Biochemist: The target is a DUF1642 domain-containing protein from Lactococcus.

Target sequence: MTKTFEEVPVATVEVIPTFDGNEIKFKPLSKLENYLIAEGEVELYLRTQHQPLPEVPECVAEGIESIPRYYSAFGAMLLVKNKFEKRPEDNEDWMYLYNWLFDLENEKNNQDLFVRAWLDGYTVQKPKRFYLKHIDMSKADKELDYYLAKEDDGTLSHDMPNKGQFPWHPESRFTQKEIDSMQTGSYEKIEVEK

Starting binder: SEAVREFIRENLELFDRFAPDVLEYLAAEVRAQLAAAAADGGAPRYGGPAPVIDPSESDEELIARFALYRMTAEEREEVLRAVR

Here is the predicted structure of the unmutated complex.
Amino acid sequence: MTKTFEEVPVATVEVIPTFDGNEIKFKPLSKLENYLIAEGEVELYLRTQHQPLPEVPECVAEGIESIPRYYSAFGAMLLVKNKFEKRPEDNEDWMYLYNWLFDLENEKNNQDLFVRAWLDGYTVQKPKRFYLKHIDMSKADKELDYYLAKEDDGTLSHDMPNKGQFPWHPESRFTQKEIDSMQTGSYEKIEVEK
Amino acid sequence: SEAVREFIRENLELFDRFAPDVLEYLAAEVRAQLAAAAADGGAPRYGGPAPVIDPSESDEELIARFALYRMTAEEREEVLRAVR
Repeated sequence: MTKTFEEVPVATVEVIPTFDGNEIKFKPLSKLENYLIAEGEVELYLRTQHQPLPEVPECVAEGIESIPRYYSAFGAMLLVKNKFEKRPEDNEDWMYLYNWLFDLENEKNNQDLFVRAWLDGYTVQKPKRFYLKHIDMSKADKELDYYLAKEDDGTLSHDMPNKGQFPWHPESRFTQKEIDSMQTGSYEKIEVEK
Repeated sequence: SEAVREFIRENLELFDRFAPDVLEYLAAEVRAQLAAAAADGGAPRYGGPAPVIDPSESDEELIARFALYRMTAEEREEVLRAVR
């Protein structure tokens, strides 16, 4: 029977048993170092690995690395918000982090995830990749779909698989950063499946 | 303080959006770090003295005070000016 970490800030400490002479001792392992210990009697709650580390996009990981570690989690979010909203041209490296934190559809969950990533650590998601399917050209052709591809020399072209197929060339797969740097309004974005 | 209360008011939606357990986790982090700072004799850090826990303040106010304490003096001034 495994207990989840109860939110009791004064009574819960993540610990590792150690031995010192004839005595078992417990020392904190928590990244935050929860020193809230009741005098005399301490009830220790074993902090199991009850939750995997948050998996965050690369832009979040890069953002966390760019913010000095002495900031609080809330302070870090406010720094990103205030500096980017005031001078976005001076804070372009935070554009994706800002949009991720304050995306109206996901901001509640993303802000919670950021706090956990800041406090507990994190793992980094593989970058998502997308196909860009030309809407009108694919609609007009009865046999082929038209997918944007970027050639080695940087010029743009189309891969033309049969309908129902995806292009197999890696040049037809784009990250969100690449898409944002292009004018792609004529295209439908389709997530590449794992 | 009054600047902190204005700061909280302008950013209230962030506090309203956290899941309750995440908000409690944030407050617990702050209390632990303030307790550690008090054990260190309250030595000044990052442009100001370590804040003393006020038992009458809300978790939100505590979190906001700590966020400002962990900023540089220049950043604190910039953030508080933006609230005005």

Structural biologist: All structures and binding effects here are computed estimates, and only experiments could confirm them.

Biochemist: The first round pairs binder mutations L14Q and A19G. In which direction do they push predicted binding?

Structural biologist: Sharply downward, with no reliable binding pose. In the starting design, L14 in helix 1 rests against target F74, and the backbone of loop residue A19 hydrogen-bonds to target D112. Glutamine makes a greasy contact polar and glycine may loosen the loop, but either could be responsible. The starting design remains our baseline.

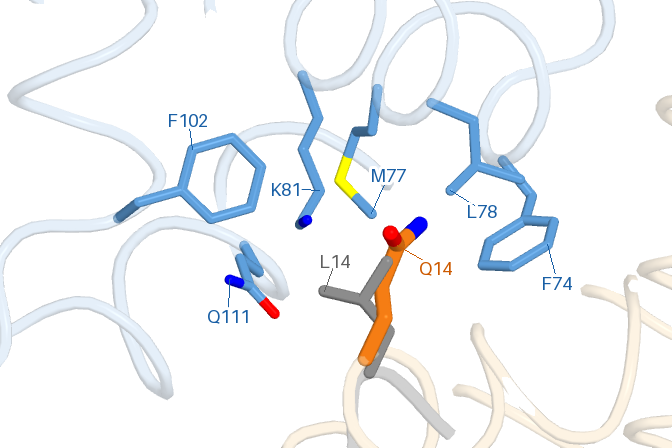
L14Q laid onto the baseline pose near target F74, L78 and F102, with the old side chain gray, the new one orange and target residues blue. The close-ups each come from a single predicted structure, whose polar contacts are dashed; the text goes by what most predictions agree on, which may be fewer bonds.

Biochemist: Do F7I and V79S together do anything to predicted binding?

Structural biologist: Yes, they weaken it greatly, and the pose becomes uncertain. Baseline F7, in helix 1, leans on target L78, while V79, in helix 4, only grazes target N82. Both mutations trim hydrophobic surface, and this round can't separate them. Neither is kept.

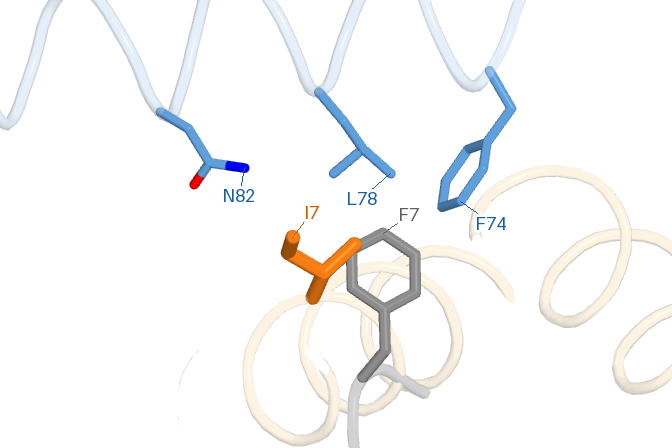
F7I overlaid on the baseline pose, beside target F74, L78 and N82.

Biochemist: Tell me if V22W compromises binding in the model.

Structural biologist: Yes, severely, so we drop it. The binder's V22, in helix 2, sits against target D112 and V115. Tryptophan probably needs more room than that spot offers, though without a trustworthy pose that is an inference.

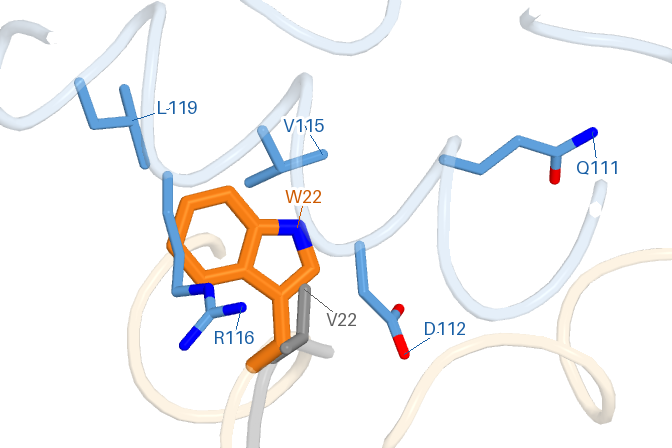
V22W placed on the baseline pose, near target D112, V115 and R116.

Biochemist: Which way does V22P move predicted binding?

Structural biologist: Downward, though less steeply, and the baseline stands. No dependable pose shows whether valine's contacts with target D112 and V115 survive. Proline is compact, but it restricts the backbone and lacks an amide hydrogen, which could disturb helix 2.

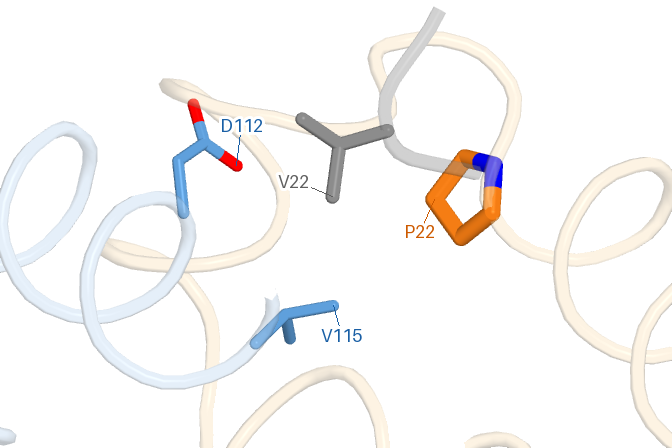
V22P superimposed on the baseline pose, with target D112 and V115.

Biochemist: Does F7I alone affect modelled binding at all?

Structural biologist: Yes, it weakens it heavily, again leaving the pose unresolved. So F7I is damaging without V79S. Isoleucine is still hydrophobic, which suggests that the reach or flat shape of phenylalanine matters against target L78. We keep F7.

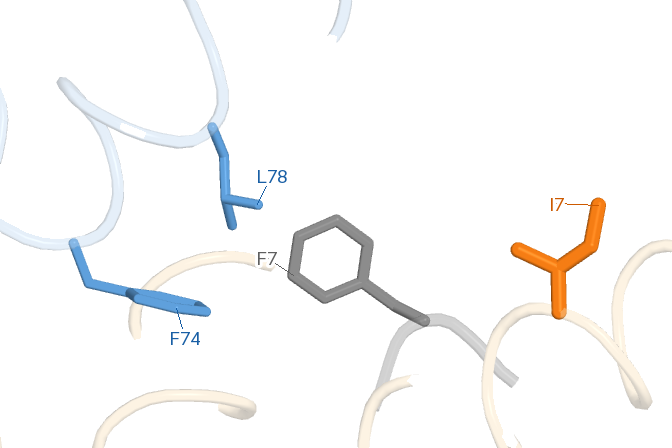
F7I laid onto the baseline pose, next to target F74 and L78.

Biochemist: Tell me whether A19V hurts predicted binding.

Structural biologist: It does, badly, and no convincing pose emerges. Valine retains the backbone group that alanine offers target D112, but its branched side chain may crowd the loop or shift that group out of line. Alanine stays.

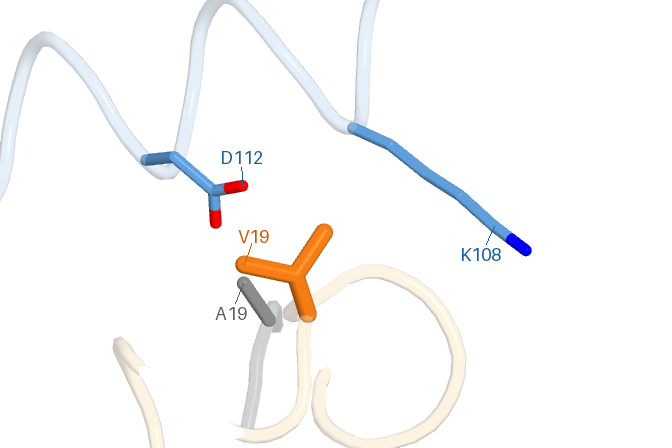
A19V with target K108 and D112.

Biochemist: In which direction does T72P push computed binding?

Structural biologist: Upward. In the binder's loop between helices 3 and 4, threonine only brushes target Y70, whereas proline nestles against both Y70 and Y71. Proline rings pair well with aromatic faces and may also stiffen the loop. The gain comes despite losing hydrogen bonds from binder R17 to target K108 and from binder E75 to target Y71. T72P joins the baseline.

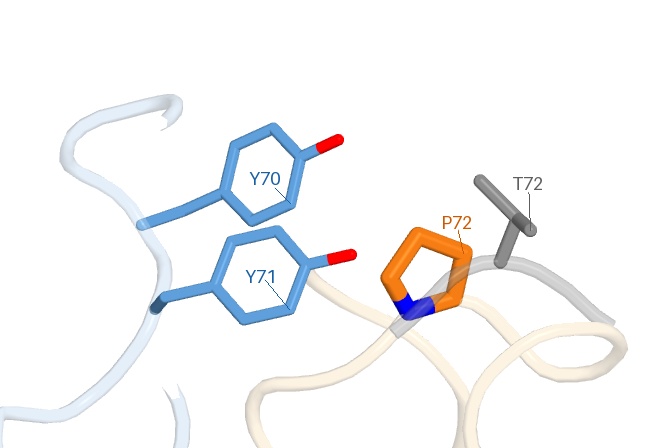
T72P with target Y70 and Y71.

Biochemist: Does A19W do anything to predicted binding?

Structural biologist: Yes, it weakens it drastically and is discarded. With no credible pose, the backbone hydrogen bond to target D112 can't be confirmed. Taken with valine, this suggests that binder position 19 has little room beyond a methyl group.

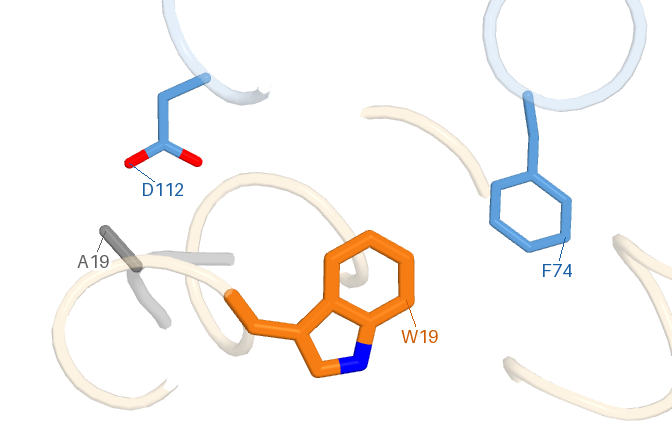
A19W overlaid on the baseline pose, near target F74 and D112.

Biochemist: Tell me if L14Y is expected to compromise binding.

Structural biologist: Yes, it is, so leucine stays. In the current baseline, L14 touches target F74 and F102. Tyrosine keeps those contacts and also reaches target K81, so the contacts alone don't explain the decline. Its rigid ring or hydroxyl may suit this hydrophobic patch less well.

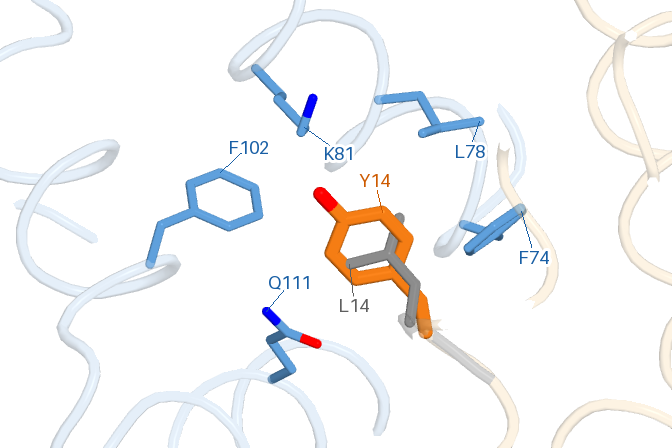
L14Y among target F74, L78, K81 and F102.

Biochemist: Which way does V22T push predicted binding?

Structural biologist: Upward, and it enters the baseline. Threonine preserves valine's packing against target D112 and V115 and adds a hydrogen bond to D112. Unlike tryptophan or proline, it has nearly valine's shape, with a hydroxyl that plausibly suits the neighboring carboxylate. Elsewhere, binder R17 gains contact with target Q111 and binder R70 hydrogen-bonds to the backbone of target R69, while binder D21 loses a salt bridge to target R116.

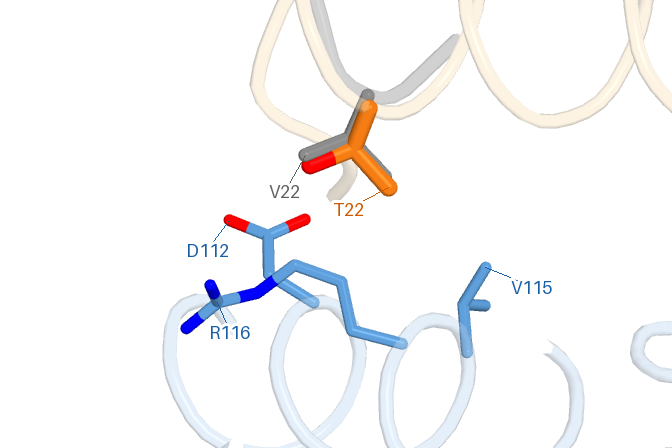
V22T with target D112, V115 and R116.

Biochemist: Does E75Q change computed binding at all?

Structural biologist: Yes, it weakens it markedly. The baseline's E75, in helix 4, lies against target L79 and forms a salt bridge with target K83. Glutamine keeps the packing but loses the bridge, and binder R17 slips off target Q111. Since the side chains are similar in size, the missing charge is the likely cause. We retain glutamate.

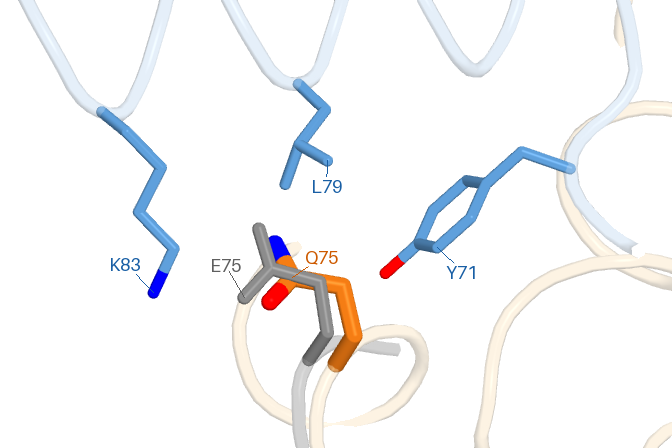
E75Q with target Y71, L79 and K83.

Biochemist: Tell me if F18S compromises predicted binding.

Structural biologist: Yes, deeply, and the model can't settle on a pose. From its loop, binder F18 contacts target F74, M77, Q111 and V115. Small, polar serine would presumably leave that largely hydrophobic pocket unfilled. The baseline is unchanged.

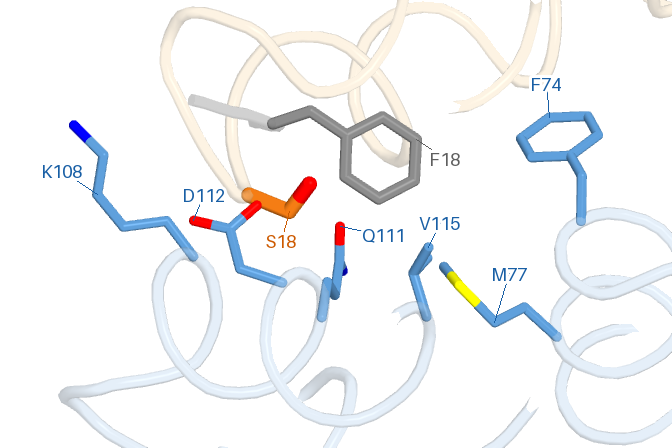
F18S placed on the baseline pose, surrounded by target F74, M77, Q111 and V115.

Biochemist: In which direction do F18L and V30A together push modelled binding?

Structural biologist: Upward, and both are carried forward. Leucine holds on to target F74 and Q111 but gives up M77 and V115. Binder F7 now reaches target F74 and binder L14 reaches target Q111, while binder R70 loses its links to target R69 and S72. A smaller hydrophobe may let helix 1 settle closer. Position 30, in helix 2, has no lasting target contact either way, but it could act through the fold, so neither mutation gets sole credit.

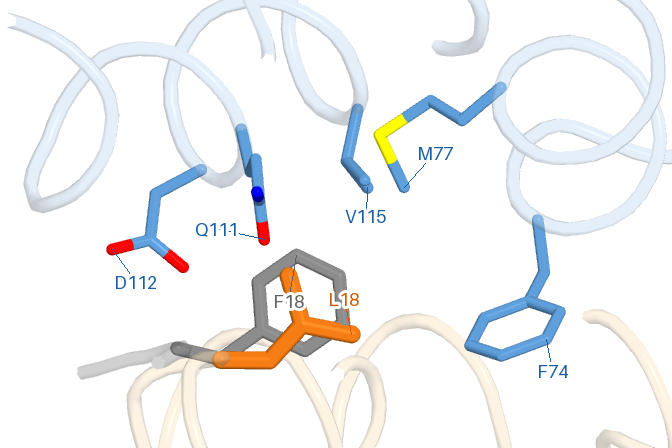
F18L with target F74, M77, Q111 and V115.

Biochemist: Does E78D do anything to predicted binding?

Structural biologist: Not really, it's about neutral. In binder helix 4, glutamate pairs with target K83, while the shorter aspartate pairs with target K86 instead. One salt bridge apparently substitutes for the other, and the baseline keeps E78.

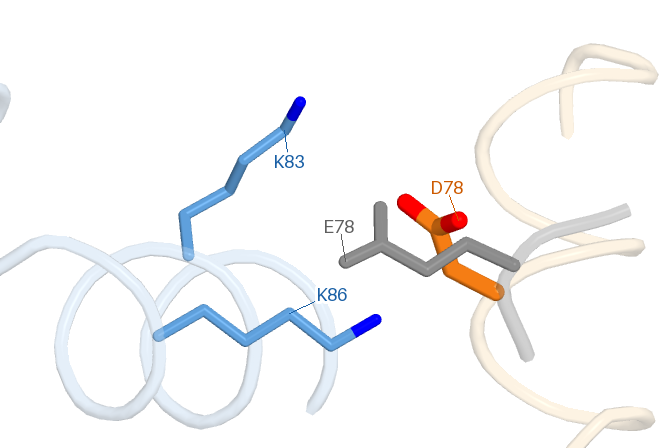
E78D with target K83 and K86.

Biochemist: Tell me if F15W with L26R compromises binding in the prediction.

Structural biologist: Yes, severely, leaving no reliable pose. Binder F15, in helix 1, contacts target F74, and L26, in helix 2, contacts target V115. Tryptophan adds bulk and arginine brings charge to a nonpolar contact, so either could be at fault. Both are set aside.

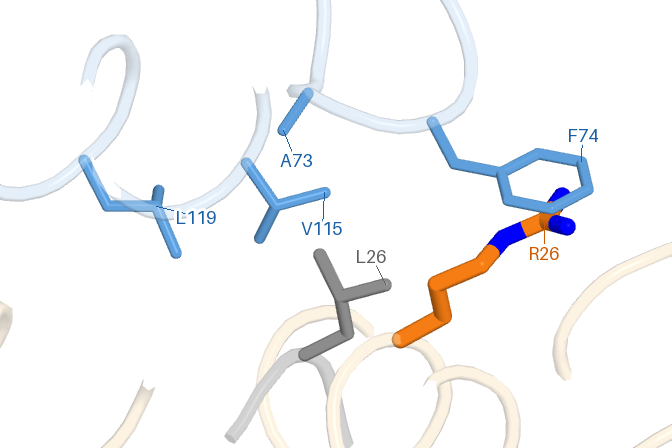
L26R laid onto the baseline pose, near target F74, V115 and L119.

Biochemist: Which design comes out best overall?

Structural biologist: The one carrying T72P, V22T, F18L and V30A. It is predicted to bind far better than the starting design, with a confidently modelled interface.

Final binder: SEAVREFIRENLELFDRLAPDTLEYLAAEARAQLAAAAADGGAPRYGGPAPVIDPSESDEELIARFALYRMPAEEREEVLRAVR

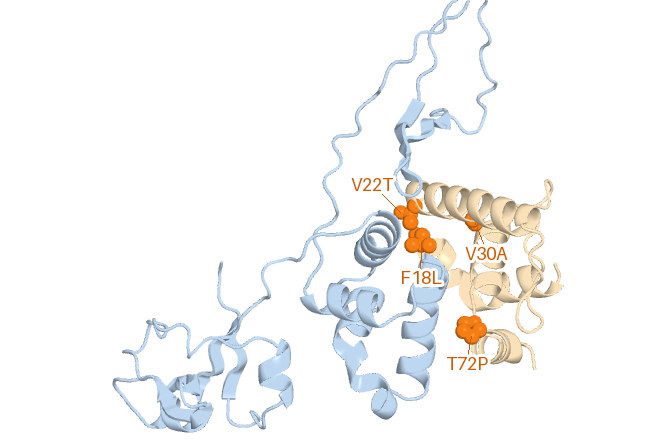
The final complex, with the target pale blue, the binder pale orange and side chains that differ from the start as orange spheres.

Biochemist: What does this target want from a binder?

Structural biologist: The predictions favor a well-fitted hydrophobic cluster around target F74 and L78, supplied by binder F7, L14, F15, L18 and I63. Position 7 prefers phenylalanine to isoleucine, position 14 prefers leucine to tyrosine, and position 18 accommodates leucine, at least alongside V30A.

Near target D112, they favor compact residues: alanine at binder position 19 for its backbone hydrogen bond, and threonine at 22 for its hydroxyl. Binder Y25 and L26 extend the interface over target V115, L119 and D120, though neither is varied alone.

Proline at binder position 72 suits target Y70 and Y71. Opposite the target's lysines, acids are favored: glutamate at binder position 75, and either glutamate or aspartate at 78.

The changes to avoid, on these predictions, are added bulk at binder position 19, tryptophan or proline at 22, a small polar residue at 18, and loss of the charge at 75.